# A minibinder for limonene-1,2-epoxide hydrolase

The target was limonene-1,2-epoxide hydrolase from Actinomycetes.

Target sequence: MTQSIQRPQWADPSSGAAKPVGADEALVLEFMEALSSNDADRLIDYFADDTMYQNMPLPAAYGRDDVHTTLAGLFTVLRIDKIDTFYIASRDGIVFTERVDLLTALPTGKSFELPVNGILHIQDGKITEWRDYFDLRNFEEAVDFALGG

Starting binder: MPKPLFQMSKEEVEEEIELIAELVEEALKRSYPSDEKSEKEFRKRKKEIISQIKRAIRSQAKRK

Predicted structure:
Amino acid sequence: MTQSIQRPQWADPSSGAAKPVGADEALVLEFMEALSSNDADRLIDYFADDTMYQNMPLPAAYGRDDVHTTLAGLFTVLRIDKIDTFYIASRDGIVFTERVDLLTALPTGKSFELPVNGILHIQDGKITEWRDYFDLRNFEEAVDFALGG
Amino acid sequence: MPKPLFQMSKEEVEEEIELIAELVEEALKRSYPSDEKSEKEFRKRKKEIISQIKRAIRSQAKRK
């Protein structure tokens, strides 16, 4: 946990596993790359007015304004340094990602990698749902503080 | 057009869960290695991801 995560051979993004098929996958990869801007004002433009965002197991944000508040608050305690999307698949506007996020906890200055599975719903070129699944124990252990305080 | 979970019927939620499970399978298979250890890890990870996704979706659908 305190070292770089050993990746299974099948999860190597440098082998082209993140090549998009279709507009929805391309948009999601663009969004994943934009996350490292750490700029909630820029990121919110990807979201529909009627939308939601949830970092499991945290509460969901509903509506564009609440999503913006959630992202802005997140960036006060974390910096997204890089997102490596290993694999992507989609059907009917539902996009699944397999990734590792390289993060820095701002209160401690500690950097770590977080394996994440993300599911995004895309409608008319905008995000209408985004859920990220990750192991909260691994996250809290790596950042050396609790998100809830 | 997909709806937010709180606007979906029970049947629509189940159909979306099945679609997501197929996407998890496809995403995990795109670079599937041939060795037995990787296949074992792959199946374990798929089961964990699908179980957590199904539970979260059902829980969210009931929170409205």

All structures and binding effects described here were computational predictions rather than experimental measurements.

## The far end of the first helix

The first mutant changed the binder's Arg30 to Phe and Gln52 to Ser. Arg30 had formed a salt bridge with the target's Glu25, hydrogen-bonded to its Ile88 backbone and rested on its Ala89, while Gln52 only grazed its Tyr133. Incorporating both substitutions was predicted to reduce affinity relative to the parent sequence, meaning the best design so far. No reliable pose emerged, plausibly because Phe offers neither a charge nor a side-chain hydrogen bond.

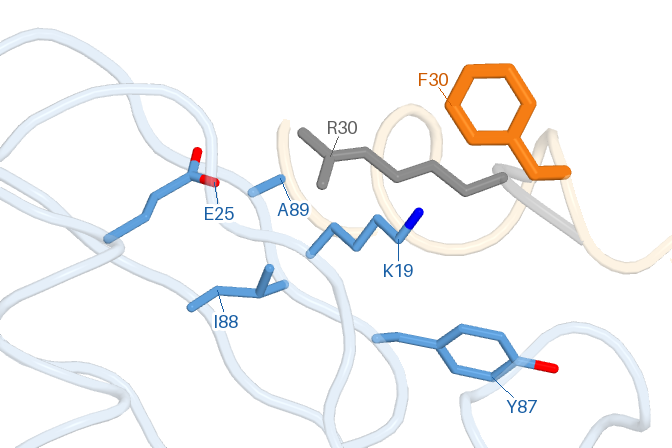
Arg30 to Phe near the target's Glu25, Ile88 and Ala89, with the old side chain gray, the new one orange and target residues blue. Only one of the repeated predictions is pictured each time, with dashes for its possible hydrogen bonds; only those that persist from model to model count as bonds in the text.

Next came Arg30 to Met with Glu22 to Gln, where Glu22 had paired with the target's Arg91. This form of the binder was predicted to grip less tightly. Its placement was uncertain, but neither neutral replacement could have kept a salt bridge.

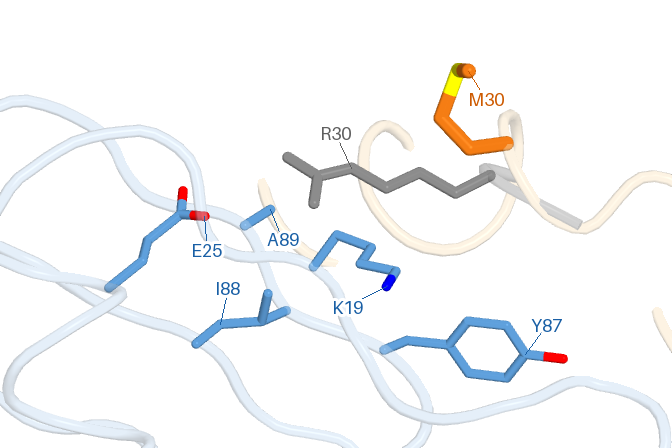
Arg30 to Met near the target's Glu25, Ile88 and Ala89.

Arg30 to Pro was combined with Ala27 to Gly, at a position that had nestled against the target's Tyr87 and Phe96. When modeled, the pair appeared to impair binding. Again the pose was unresolved, and both Gly and Pro tend to destabilize helices. These mutants together suggested that Arg30 mattered, although none changed it alone, and the starting binder remained the parent.

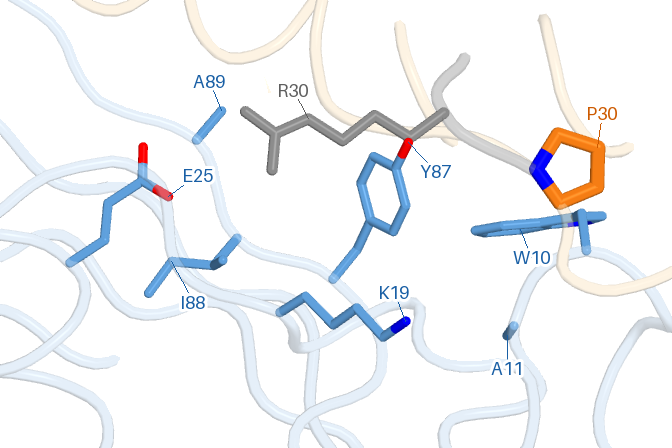
Arg30 to Pro near the target's Glu25, Tyr87, Ile88 and Ala89.

## The side near the binder's termini

Glu16 to Arg, in the first helix, was paired with Ala56 to Gln, in the second. Glu16 had hydrogen-bonded to the target's His121 but lay near its negatively charged Glu129, and Ala56 had touched its Tyr133. The prediction was for far tighter binding, and this mutant became the parent sequence.

Arg16 formed a salt bridge with the target's Glu129, despite the positive Arg131 nearby. Gln56 contacted the target's Met56 and Tyr133 and hydrogen-bonded to its Phe134 backbone, while the binder's Met1 and Pro2 also gained contacts. Turning repulsion into attraction probably helped, as might the longer reach of Gln, but their shares could not be separated here.

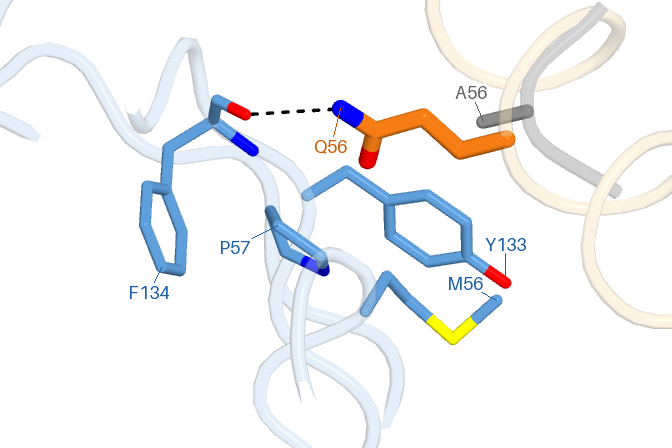
Ala56 to Gln beside the target's Met56, Pro57, Tyr133 and Phe134.

The next mutant carried Pro2 to Tyr and Gln60 to Met. Pro2, in the N-terminal loop, had lain on the target's Thr51 and Met52, and Gln60 had hydrogen-bonded to the target's Gln54 and Met56 backbone. With these substitutions, predicted binding was poorer. Tyr2 touched more of the target and hydrogen-bonded to its Asp50, but Met60 kept only nonpolar contact with the target's Met56. The lost hydrogen bonds may have outweighed the gains.

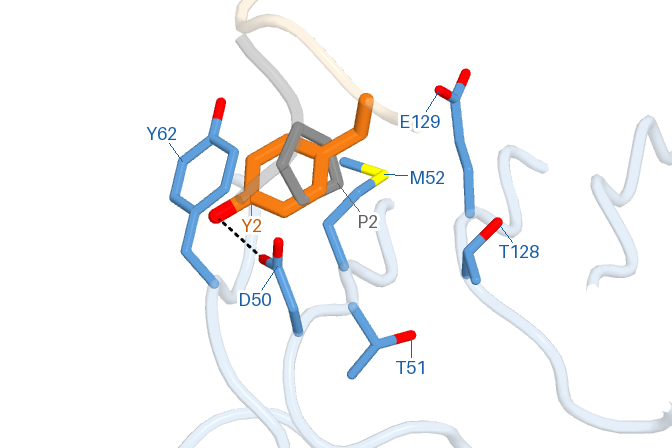
Pro2 to Tyr among the target's Asp50, Thr51, Met52, Tyr62 and Glu129.

## The central sheet of the target

Leu23 to Tyr and Glu26 to Asn both lay in the first helix. Leu23 had sat against the target's Ser90, Arg91, Ile94 and Phe96, and Glu26 against its Ala89. Incorporating them was predicted to reduce affinity sharply. No dependable pose was found; Tyr may have been too bulky and polar for the place Leu had filled.

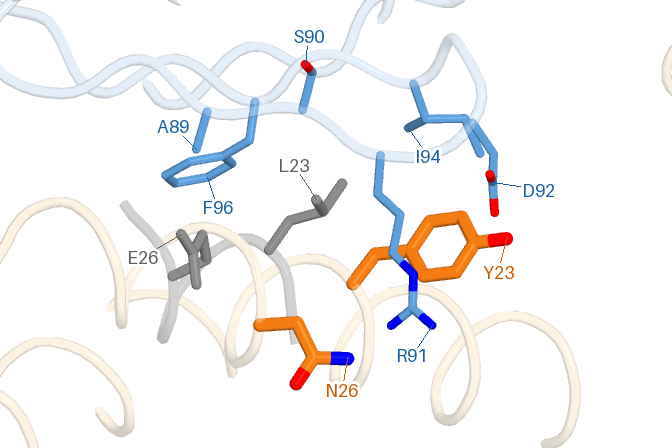
Leu23 to Tyr and Glu26 to Asn near the target's Ala89, Arg91, Ile94 and Phe96.

In the second helix, Arg45 to Lys accompanied Ile57 to Val. Arg45 had leaned on the target's Trp10 and formed a salt bridge with its Glu98, while Ile57 met its Tyr133. The modeled grip of this form was weaker. Val57 still reached that tyrosine and Lys45 kept the salt bridge, but the tryptophan contact vanished. Arginine's flat guanidinium group probably suited the aromatic ring better, though the smaller Val could also have contributed.

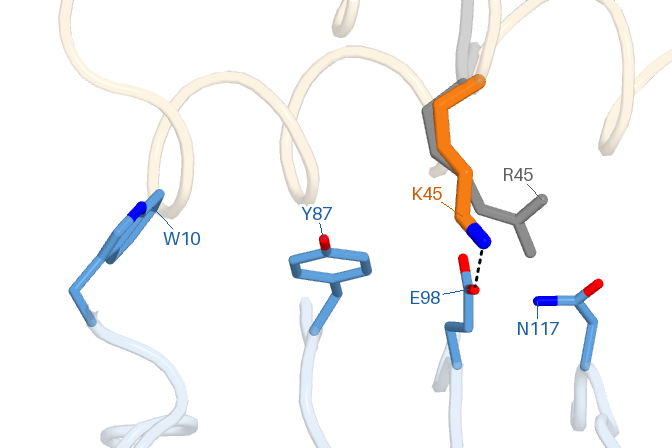
Arg45 to Lys near the target's Trp10 and Glu98.

Leu23 to His was tried with Ile53 to Met, whose original side chain had touched the target's Tyr133. In the model, this combination appeared to impair binding severely. Met53 added the target's Ile119, but His23 lost the target's Ser90 and Phe96, and the binder's Glu26 and Ala27 shed contacts too. A polar ring at position 23 may have unseated this stretch of helix.

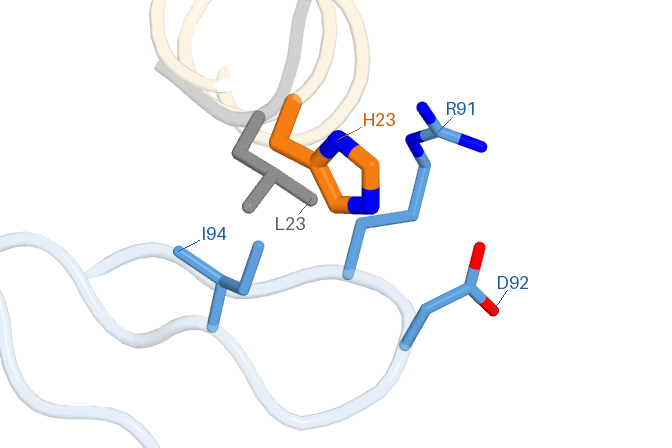
Leu23 to His near the target's Arg91, Asp92 and Ile94.

Leu28 to Tyr, made alone, replaced a first-helix residue that had rested on the target's Tyr87. The mutant was predicted to bind more tightly and became the parent sequence. Tyr28 made no persistent target contact in this model, and the binder's Ile49 lost touch with the target's Glu98, so the contacts did not explain the gain.

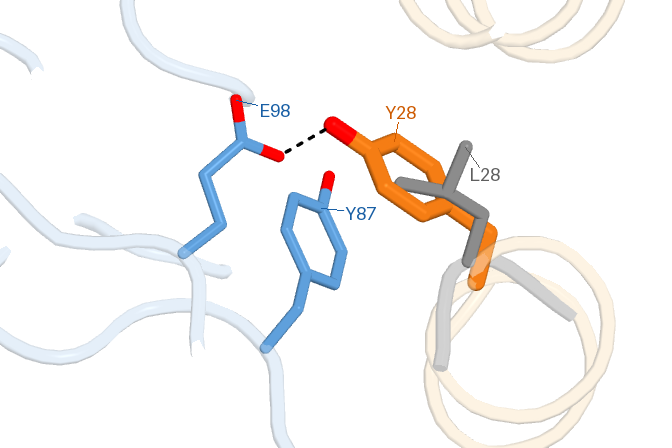
Leu28 to Tyr near the target's Tyr87 and Glu98.

Tyr28 to Phe was then combined with Ile49 to Leu, where Ile49 had contacted the target's Asn117. If both were made, binding was expected to be poorer. Phe28 also lacked a lasting contact, while Leu49 added the target's Phe96. Either the missing hydroxyl or the altered branching could have been responsible.

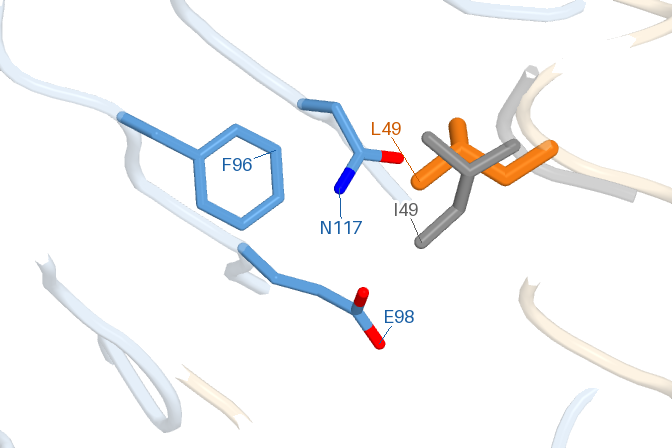
Ile49 to Leu beside the target's Phe96, Glu98 and Asn117.

## Around the target's Glu129 to Phe134

Arg16 to Leu changed the residue paired with the target's Glu129. Incorporating it was predicted to reduce affinity greatly. Leu16 found no stable partner on the target. Because this substitution stood alone, it was good evidence that the salt bridge mattered and that simply avoiding a negative charge was insufficient.

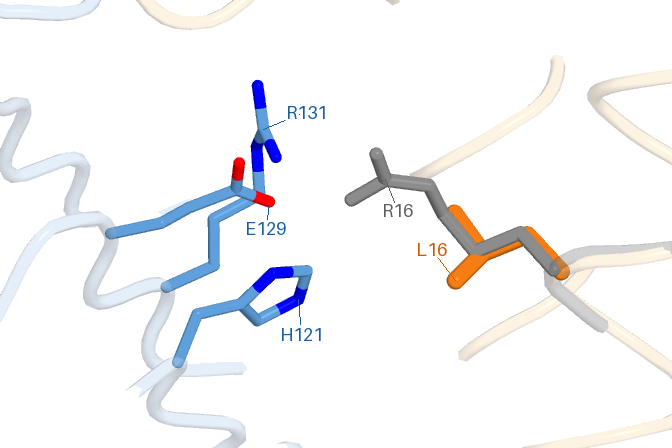
Arg16 to Leu near the target's His121, Glu129 and Arg131.

Gln56 to Leu altered a residue that had touched the target's Met56, Pro57 and Tyr133 and hydrogen-bonded to its Phe134 backbone. The Leu form was predicted to grip about as tightly, and the parent was retained. Leu56 kept the packing without the hydrogen bond, suggesting that filling this space mattered more than polarity.

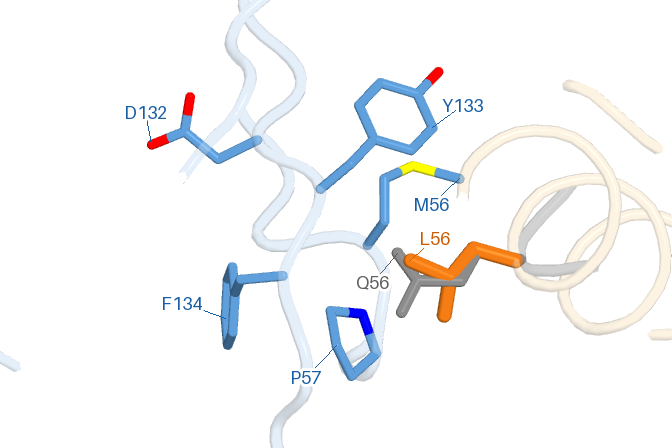
Gln56 to Leu beside the target's Met56, Pro57, Tyr133 and Phe134.

## The N-terminal loop and first helix

Leu5 to Tyr came with Leu23 to Ile. Leu5 had lain along the target's Arg131, and Leu23 now contacted its Ala89, Ser90, Ile94 and Phe96. Modeling indicated impaired binding. Tyr5 additionally reached the target's Met56, but Ile23 traded the target's Phe96 for Arg91, and the binder's Ala27 left the target's Tyr87. Leucine's shape seemed important at position 23, although it was never changed alone.

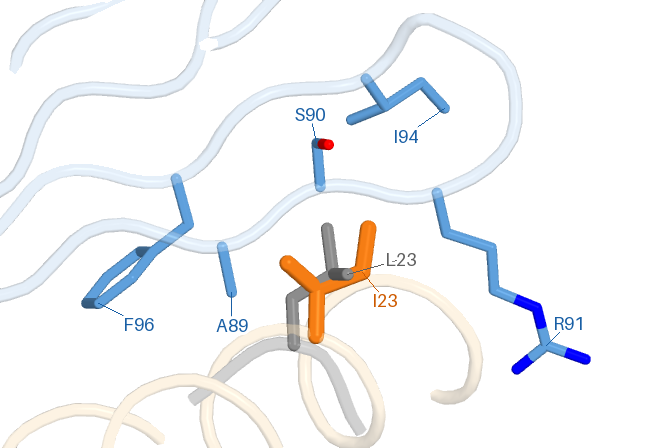
Leu23 to Ile among the target's Ala89, Ser90, Arg91, Ile94 and Phe96.

Leu5 to Ile was paired with Val13 to Ile, at a position with no regular target contact. This mutant came out as a likely tighter binder in the prediction and became the parent sequence. Ile5 touched the target's Met56 as well as Arg131, the binder's Met1 gained the target's Asp50, and Ile13 stayed off the interface. The loop may have been better seated, but Tyr5 had made the same contacts, and an indirect effect of Ile13 remained possible.

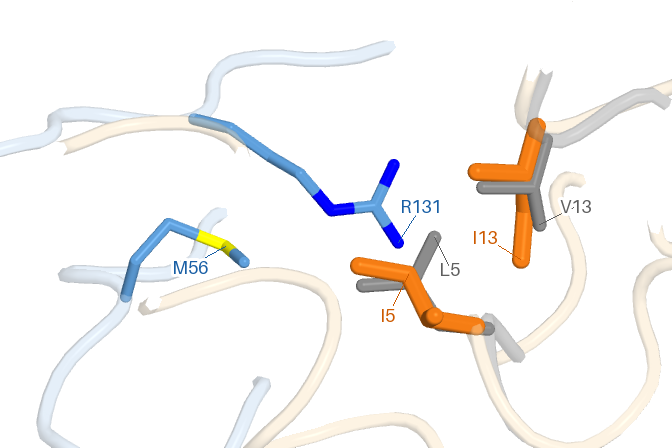
Leu5 to Ile and Val13 to Ile, with the target's Met56 and Arg131.

## The turn and second helix

Leu19 to Phe was made with Tyr32 to Gly. Leu19, in the first helix, had touched the target's Arg91 and Ile94, while Tyr32, in the turn, had packed against and hydrogen-bonded to its Ser15 and Tyr87. With both substitutions, computed binding was poorer. Phe19 kept the same partners but Gly32 kept none, making the missing tyrosine the likelier cause.

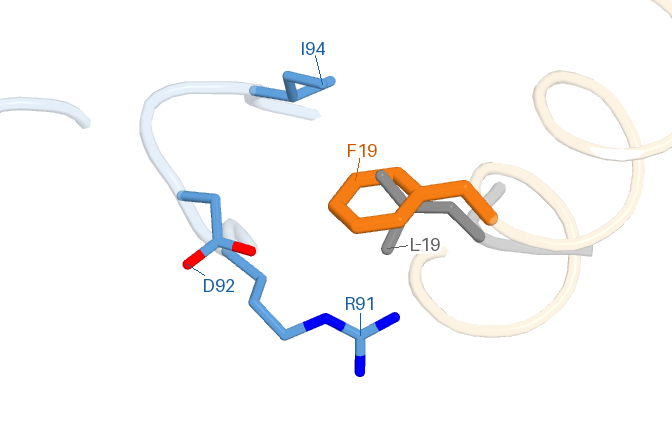
Leu19 to Phe near the target's Arg91, Asp92 and Ile94.

Glu41 to Lys reversed a second-helix charge that had only brushed the target's Gln9. Incorporating it was predicted to leave affinity essentially unaltered, and the parent was kept. Lys41 made no sustained contact, consistent with a peripheral position.

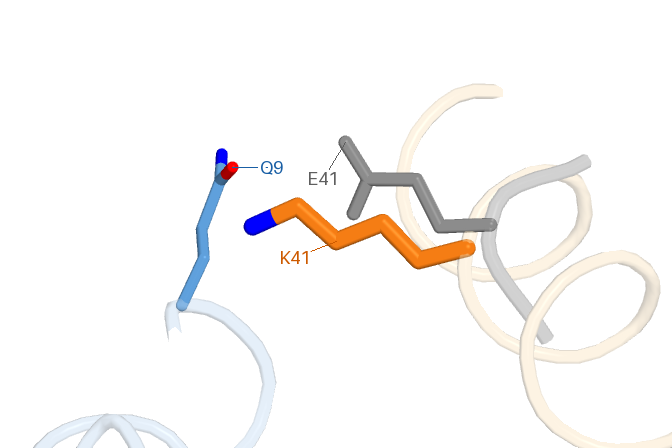
Glu41 to Lys near the target's Gln9.

Tyr32 to Gly was also paired with Gln52 to Leu, where Gln52 had rested on the target's Phe134. This form was predicted to grip less tightly. Leu52 added the target's Tyr133, but Gly32 again made no contact, and the binder's Arg45 lost the target's Trp10. The shared substitution pointed to Tyr32 as an anchor, without isolating it.

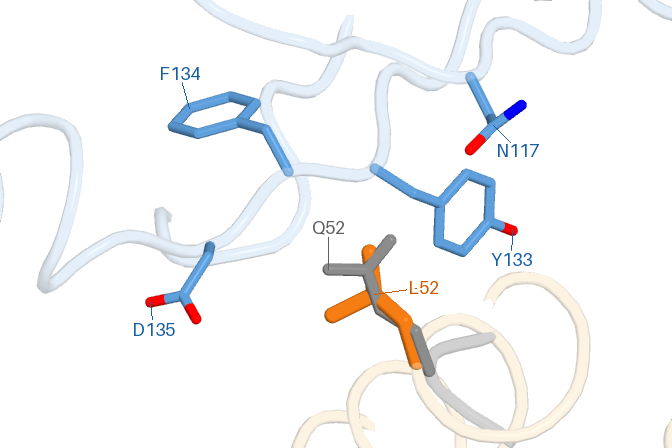
Gln52 to Leu near the target's Tyr133 and Phe134.

## What the target wanted from a binder

The best design carried Leu5 to Ile, Val13 to Ile, Glu16 to Arg, Leu28 to Tyr and Ala56 to Gln. It was predicted to bind far better than the starting binder, with a confidently modeled interface.

Final binder: MPKPIFQMSKEEIEERIELIAELVEEAYKRSYPSDEKSEKEFRKRKKEIISQIKRQIRSQAKRK

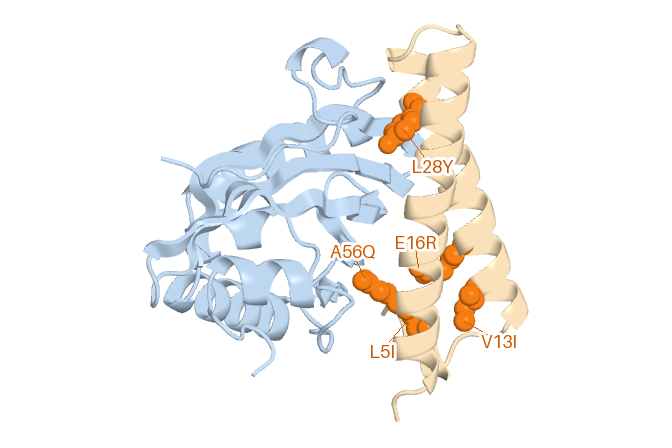
The final complex, with the target pale blue, the binder pale orange and the substituted side chains as orange spheres.

The predictions favored Arg16 opposite the target's Glu129 and, less directly, retention of Arg30, Glu22 and Arg45 opposite its Glu25, Arg91 and Glu98. They favored a nonpolar center, with Leu23 and a small Ala27 against the target's Phe96. Tyrosine suited positions 28 and 32: in the final model both lay on the target's Tyr87, and Tyr28 hydrogen-bonded to its Glu98, a possible explanation for the earlier gain. Near the target's Met56, the binder did well with Ile5, Gln60 and either Gln or Leu at position 56, while position 41 tolerated either charge.

The models argued against an acidic or nonpolar residue at position 16, rings or beta-branching at 23, uncharged residues at 30 and glycine at 32. Much of that evidence came from paired substitutions, in which added contacts repeatedly failed to make up for losing established ones.